The site on this bacterial YdhG-like domain-containing protein poses a mixed chemical problem. A binder has to fit against a tryptophan, polar loops and positively charged side chains, making up for the water it displaces from each. The binders here are variants of a 65-residue helical minibinder. None was made or tested, so all structures and binding effects are predictions.

Target sequence: MKPFTDPQVHAVYDGYPQEIRNKLLSLRELIFEVAASLEGVGDLEEALKWGEPAYLTSQTKSGTTIRLTWKPSEPNSYAMLFHCQTNLVATFRERYPEDLEFQGNRAIVFQRDSAVPVDKLSECVASALLYHQNKNLDRFR

Starting binder: GMSYLEKKSLKLKRKFKSVIKQSGNKKLLKEFDEFIKDMNSFGVNYNESYFTEVKDFFAYFLKNL

Computed backbone of the complex, before any changes:
């Protein structure tokens, strides 16, 4: 398991109910595993953005931020969030309409009691982590 | 000129910024400005997910009063 280096992020994970925390930790591990498998991503920065765990390609600027979230108001689901002004979620909805559940232009939603389709989710994570590189990366774009 | 949805969207952003400013919490006001800058970094489309993010920030702000 990737160790926590930011105690504020660690505390947010510790505050989740145990079953949800284990699910989100599995998504966290997937994000780091996908990043390590890709050329040009580098080491991810893990931080809080607007109170939520966030994963940034700060070293290379190869992609866009991924966030993980759970809300007490929807206790039986959790989500991976992508920047709502990109075409990422729209693209994922077209490619995986029967494999993944989506909300709006920003979210892949997971139900607590459902299995995560790891291979397809890994492709979505890779797309986000390489978002700018896949768009013929220019640091001024 | 601006569409009805765009005009309504700008009014909501200004309203939340005003409430955050009136709270006196300068750190959260700066964080709201950074959040809006990040939201606008890919060009701006005032869709429902844009305003879900703005509303979620405001809920985060209320938790941190």
């Amino acid at each position: 398991m990737k160790p926590f280096t930011d105690p504020q992020v660690h505390a947010v994970y510790d505050g989740y109910p145990q079953e949800i925390r284990n699910k989100l930790l599995s998504l966290r591990e997937l994000i780091f595993e996908v990043a390590a498998s890709l050329e040009g991503v580098g080491d991810l920065e893990e931080a809080l953005k607007w109170g939520e765990p966030a994963y940034l390609t700060s070293q290379t600027k190869s992609g866009t931020t991924i966030r993980l979230t759970w809300k007490p108001s929807e206790p039986n689901s959790y989500a991976m969030l992508f920047h709502c002004q990109t075409n990422l979620v729209a693209t994922f909805r077209e490619r995986y309409p029967e494999d993944l559940e989506f909300q709006g232009n920003r979210a892949i939603v997971f139900q607590r009691d459902s299995a995560v389709p790891v291979d397809k989710l890994s492709e979505c994570v890779a797309s986000a982590l390489l978002y700018h590189q896949n768009k013929n990366l220019d640091r001024f774009r | 000129g601006m569409s009805y949805l765009e005009k309504k969207s700008l009014k909501l952003k200004r309203k939340f910024k005003s409430v955050i400013k009136q709270s006196g919490n300068k750190k959260l006001l700066k964080e709201f400005d950074e959040f809006i800058k990040d939201m606008n970094s890919f060009g701006v489309n005032y869709n429902e997910s844009y305003f879900t993010e703005v509303k979620d920030f405001f809920a985060y702000f209320l938790k941190n009063l």

Mutations always refer to the binder. Each design is built on and compared with the baseline, the best design so far.

## Design 1: E31Y

Q: What happens when E31Y puts an aromatic ring on helix 2?

A: The result is a large predicted loss. Binder E31 rests against target W50, whereas the mutant cannot be placed on the target reliably. The bulkier ring may not fit beside the tryptophan.

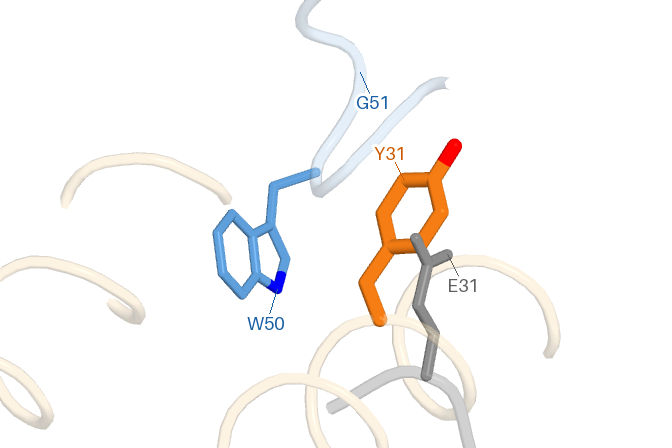
E31Y near target W50 and G51, with the old side chain gray, the new one orange and target residues blue. Dashes in these pictures mark polar contacts in a single prediction; the text counts only contacts that most of the models share.

## Design 2: S41Y

Q: How does S41Y, a much larger side chain on helix 2, fare?

A: The predicted effect is negative. The serine grazes target H83, while the tyrosine grazes target H132, and binder S49 loses its packing against target C84. The added bulk seems to disturb the fit for little return.

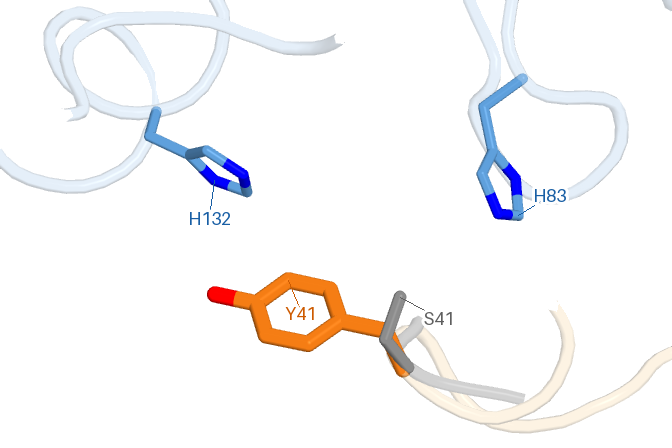
S41Y with target H83 and H132.

## Design 3: N45G/D56P

Q: What follows from N45G/D56P, with glycine in a loop and proline in helix 3?

A: The pair is predicted to be strongly deleterious, and no dependable binding mode emerges. In the baseline, binder N45 makes a backbone hydrogen bond to target Q85, and binder D56 forms salt bridges with target K71 and R106. Glycine loosens loops, while proline removes the charge and strains helices, so either could be responsible.

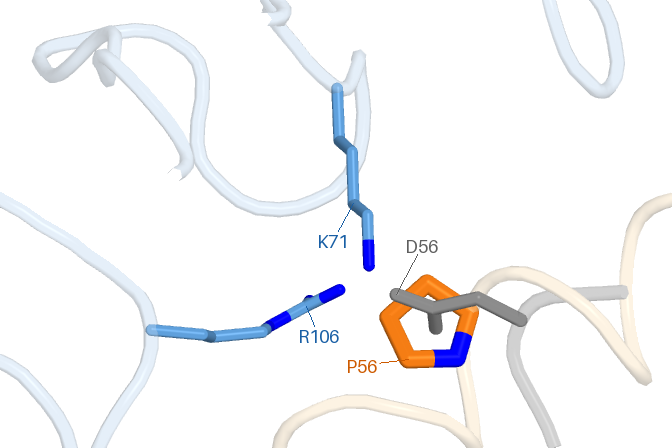
D56P laid onto the baseline pose, beside target K71 and R106.

## Design 4: E31Y/F57Y

Q: E31Y/F57Y places tyrosines on helices 2 and 3. What is the effect?

A: This design is far inferior by the score. Both original residues lie against target W50, and the mutant has no trustworthy pose. Since E31Y alone gives a large predicted loss, this says little about F57Y.

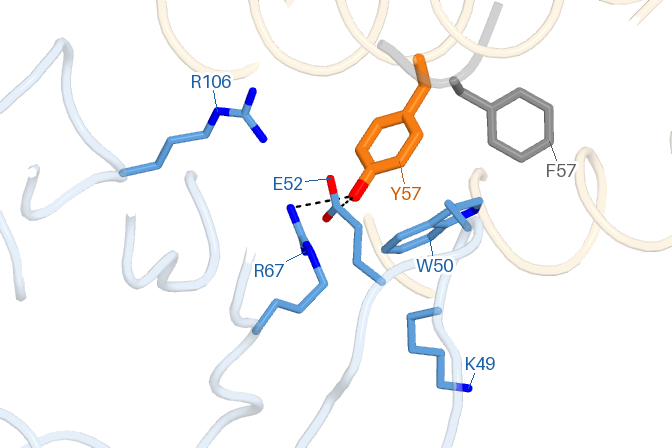
F57Y among target K49, W50, E52, R67 and R106.

## Design 5: F42E

Q: What does F42E do by trading a ring for a carboxylate in the loop after helix 2?

A: The modelled interface improves, and F42E enters the baseline. The phenylalanine lies against target H83, Q85, T86, Y131 and H132. Glutamate keeps the packing with H83, Q85 and T86 and hydrogen bonds to target T64 and H132, which suggests that this patch rewards a polar tip.

Elsewhere, binder D38 meets target W50 and binder N47 hydrogen bonds to the backbone of target C84, while binder M39 loses its packing against that cysteine.

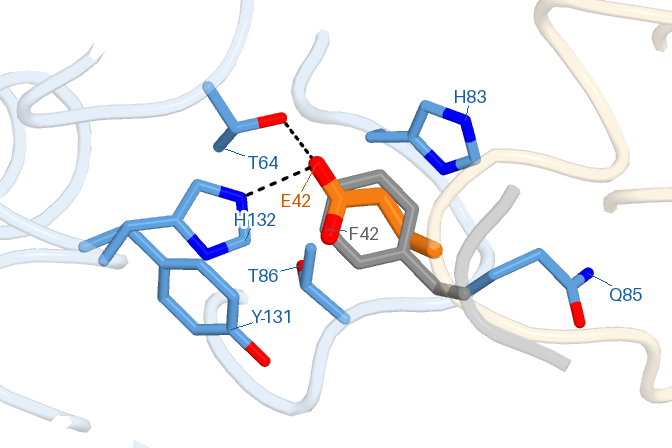
F42E with target T64, H83, Q85, T86, Y131 and H132.

## Design 6: Q22K

Q: How does Q22K, a new positive charge on helix 1, compare?

A: It is predicted to be neutral and is not kept. Neither side chain makes lasting contact with the target.

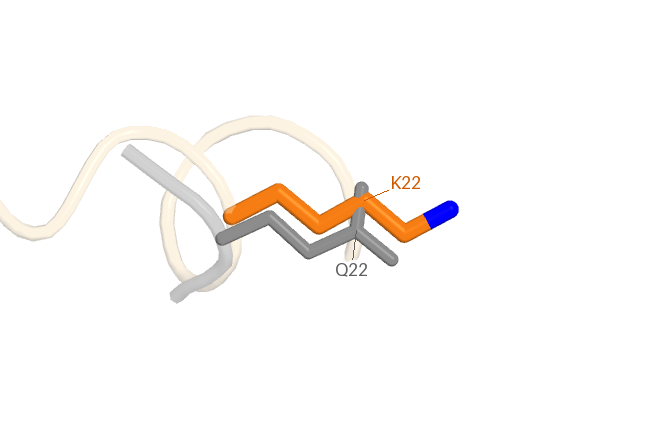
Q22K, with no target residue close enough to draw.

## Design 7: L5W/E53D

Q: L5W/E53D enlarges a helix 1 residue and shortens an acid on helix 3. What results?

A: The modelled interface deteriorates sharply. Binder position 5 has no stable target contact either way, and D53 retains the salt bridges of E53 to target R67 and R106. Other contacts rearrange: binder E31 and D38 leave target W50 and binder N47 loses its bond to target C84, while binder M39 and T52 pick up target H83 and R106, respectively. The shorter acid may pull the binder out of position, though L5W could contribute.

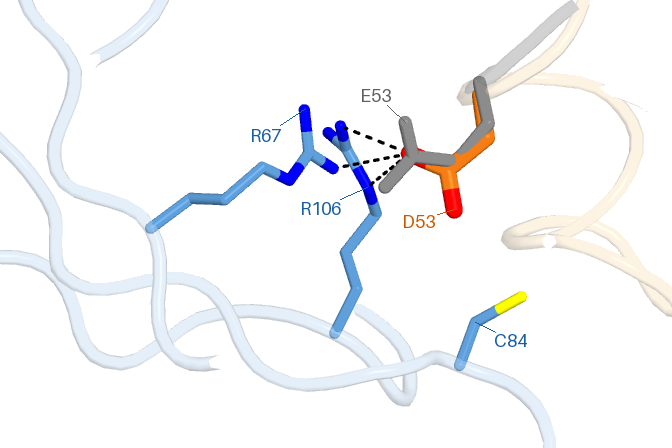
E53D with target R67, C84 and R106.

## Design 8: S49A/Y60F

Q: What comes of removing two hydroxyl groups from helix 3 with S49A/Y60F?

A: There is a predicted loss. Binder F60 covers target W50 and G51 as the tyrosine does. Binder A49 still touches target C84 and N105, but lacks the serine's hydrogen bond to the N105 backbone and its contact with target R106. Target C84 gains packing from binder M39 and E53 but loses its bond to binder N47. The missing serine hydroxyl is the likelier cause, although the mutations are not separated.

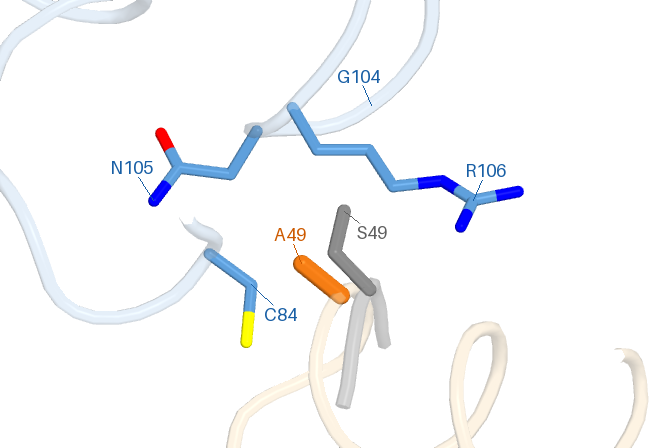
S49A with target C84, G104, N105 and R106.

## Design 9: T52V

Q: T52V swaps a hydroxyl for a methyl on helix 3. How does it fare?

A: The score is essentially unchanged, and threonine stays. Both residues only brush target R106, so polarity here appears to matter little.

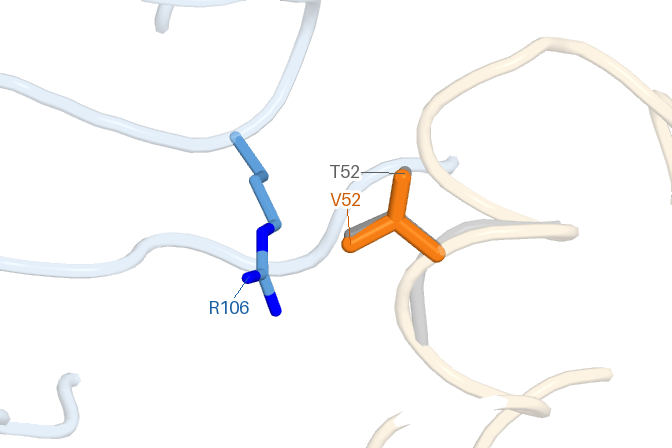
T52V beside target R106.

## Design 10: F57M

Q: What happens when F57M replaces a ring on helix 3 with a flexible chain?

A: The mutation is predicted to be deleterious. Methionine still reaches target W50, but binder S49 loses its packing with target N105 and R106, and binder N47 switches its hydrogen bond from target C84 to Q85. A rigid ring against the tryptophan may hold the helix in place better.

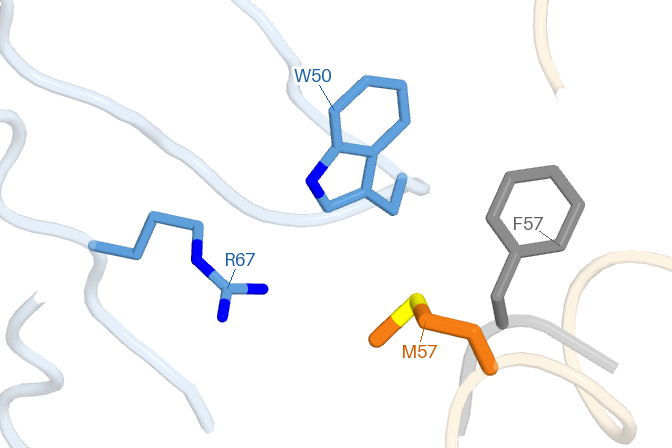
F57M with target W50 and R67.

## Design 11: M39L

Q: What is the effect of M39L, a branched hydrophobic residue on helix 2?

A: It brings a predicted gain and joins F42E in the baseline. Methionine only skims target H83, C84 and Q85, whereas binder L39 makes a backbone hydrogen bond to H83. The bond from binder N47 to target C84 is lost. Leucine's side chain cannot hydrogen bond, so it probably helps by changing how the helix sits.

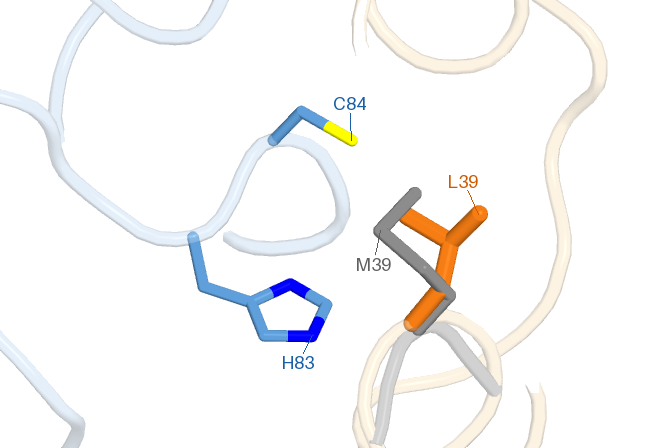
M39L with target H83 and C84.

## Design 12: F61V

Q: How does F61V, a smaller hydrophobic residue on helix 3, compare?

A: The predicted effect is negligible, so the baseline stands. Neither residue engages the target consistently.

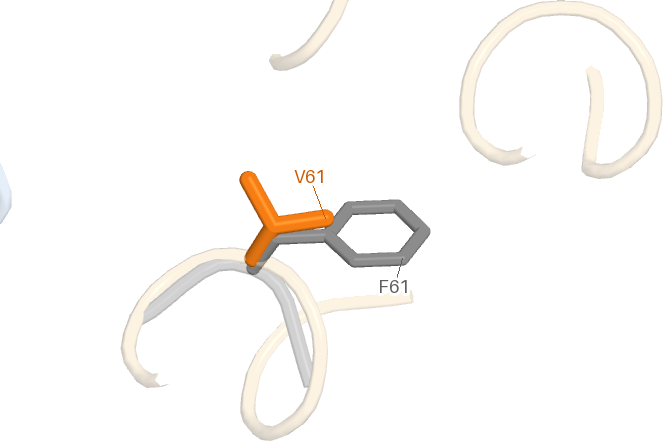
F61V, with no target residue near enough to show.

## Design 13: L12M/E53D

Q: What does L12M/E53D do, pairing a methionine on helix 1 with the shorter acid?

A: The predicted effect is strongly negative. Binder position 12 has no lasting target contact, and D53 again keeps the salt bridges to target R67 and R106, while binder S49 loses its packing with target C84. These contacts hardly explain so large a change. Two large predicted losses now share E53D, which implicates it without isolating it.

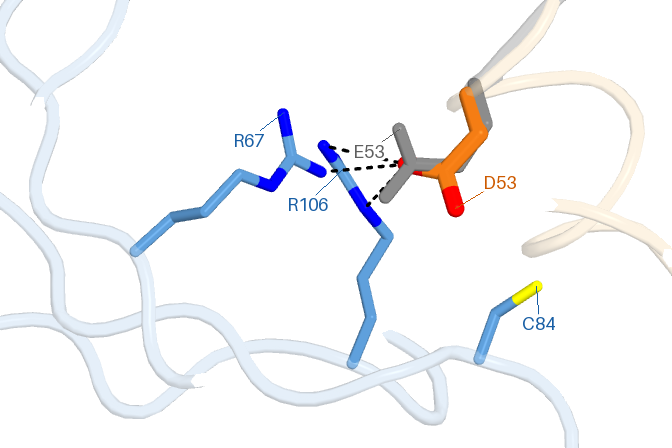
E53D beside target R67, C84 and R106.

## Design 14: E53N/F57W

Q: E53N/F57W gives helix 3 an amide and a larger ring. What follows?

A: A large predicted loss follows, with no reliable placement on the target. Asparagine cannot form the salt bridges that binder E53 makes with target R67 and R106, and tryptophan may crowd the spot where binder F57 meets target W50. Either or both could be at fault.

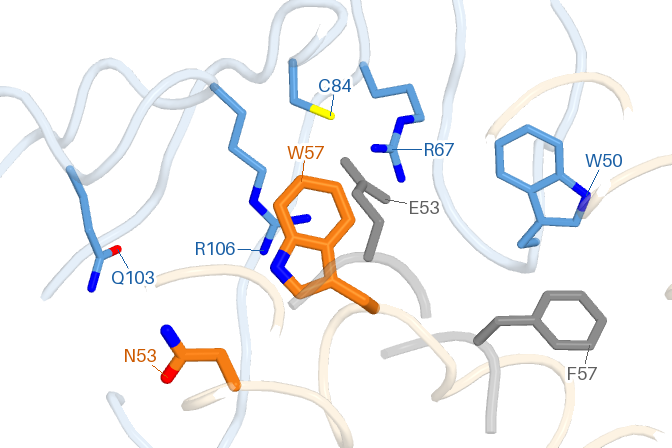
E53N/F57W laid onto the baseline pose, with target W50, R67, C84, Q103 and R106.

## Design 15: Q22K

Q: What does Q22K do now that the baseline carries M39L?

A: Once more it is predicted to be neutral and is left out. Binder position 22 still has no steady partner on the target.

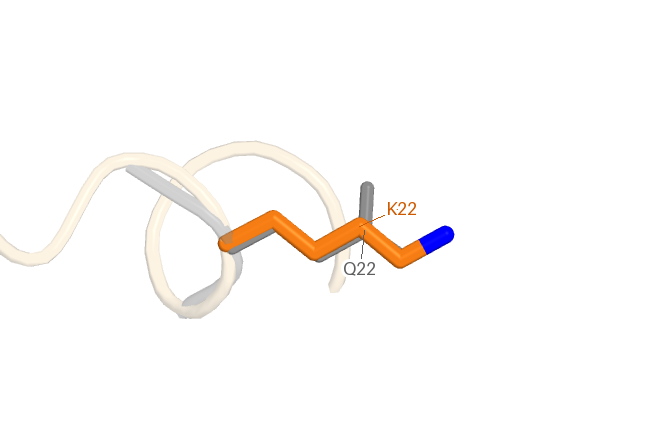
Q22K, with no target residue in drawing range.

## Design 16: F16I/F61V

Q: What happens when F16I/F61V replaces rings on helices 1 and 3 with smaller, branched side chains?

A: The design is superior by the score, and both mutations enter the baseline. Neither position holds a target contact before or after, so contacts do not explain the result. The binder's helices may pack together differently. F61V alone is predicted to be neutral, which points to F16I or the combination.

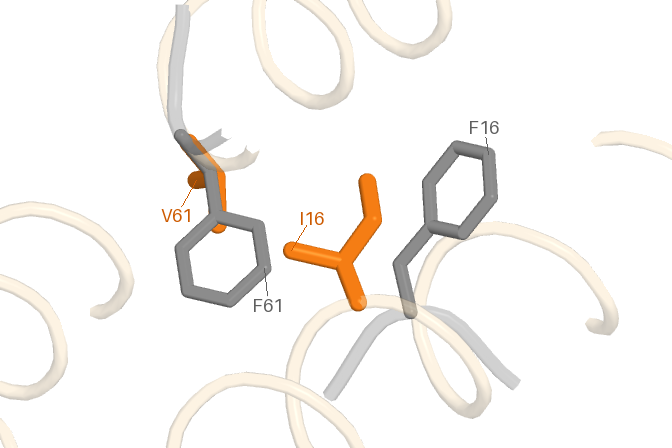
F16I/F61V, with no target residue close enough to draw.

## Design 17: E42L/S49Q

Q: How does E42L/S49Q fare, with a nonpolar loop residue and a longer side chain on helix 3?

A: The modelled interface deteriorates. Of the glutamate's contacts, binder L42 keeps only target H83, giving up the hydrogen bonds to target T64 and H132. Binder Q49 preserves the serine's packing but not its bond to the backbone of target N105. Binder E53 gains target C84, and binder D38 loses its packing with target W50. Missing hydrogen bonds at either mutated position could account for the predicted loss.

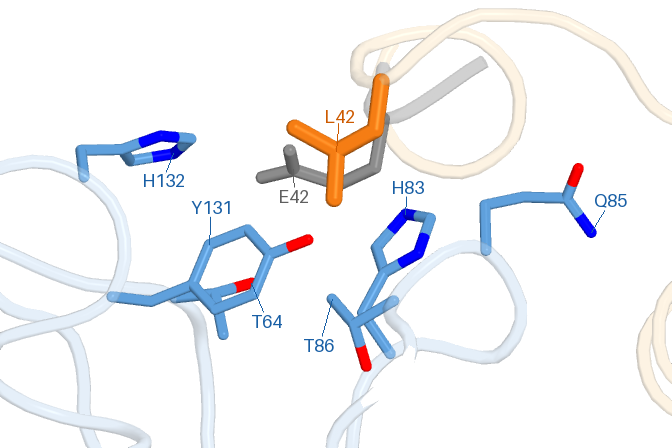
E42L with target T64, H83, Q85, T86, Y131 and H132.

## Design 18: E42Y

Q: What does E42Y do by placing a hydroxyl-bearing ring in the loop?

A: It scores about level with the baseline, and glutamate stays. Tyrosine keeps the hydrogen bonds to target T64 and H132 and adds packing against target Y131 and H132, while binder D38 loses its contact with target W50. This suggests that hydrogen bonding matters more here than charge.

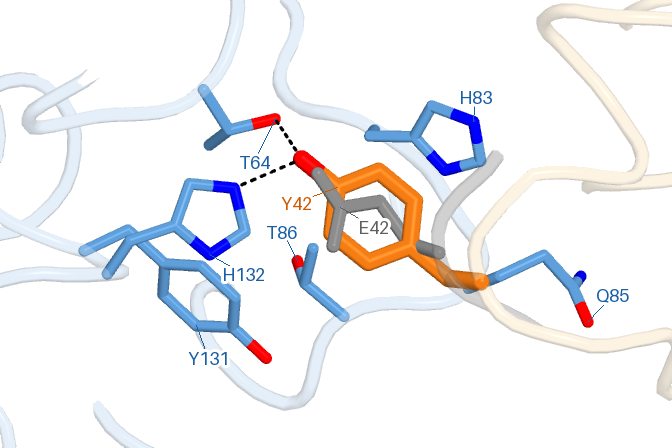
E42Y with target T64, H83, Q85, T86, Y131 and H132.

## What this target wants

The best design overall is design 16, which carries F16I/M39L/F42E/F61V. It shows a large predicted gain over the start, and its interface is modelled with confidence.

Final binder: GMSYLEKKSLKLKRKIKSVIKQSGNKKLLKEFDEFIKDLNSEGVNYNESYFTEVKDFFAYVLKNL

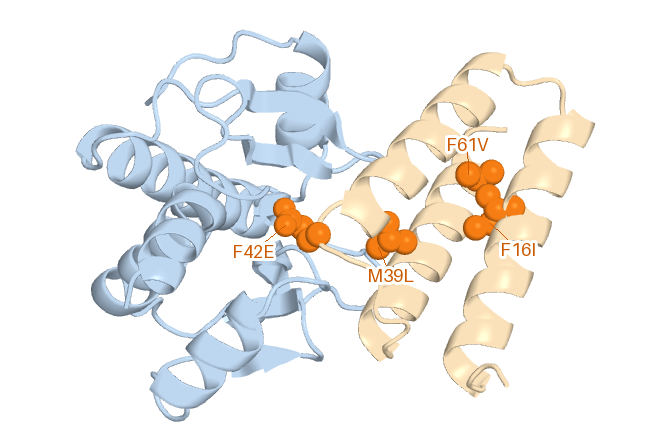
The final complex, with the target pale blue, the binder pale orange and side chains that differ from the start as orange spheres.

The predictions favor acids facing the target's basic patch: binder E53 pairs with target R67 and R106, and binder D56 with target K71 and R106. Around target W50 they favor the aromatic cover of binder F35, F57 and Y60, joined by E34 and D38, with phenylalanine preferred to methionine at 57.

Along the polar loops, they favor a side chain at binder position 42 that can hydrogen bond to target T64 and H132, as glutamate and tyrosine do. Binder S49 bonds to the backbone of target N105, while binder D38 and N45 make backbone hydrogen bonds to target H83 and Q85, respectively. Leucine at binder position 39 and the I16/V61 pair appear to help indirectly.

The predictions argue against tyrosine at binder positions 31 and 41. With less certainty, because these changes come only in pairs, they also discourage shortening or neutralizing binder E53, replacing S49, and putting glycine at 45 or proline at 56.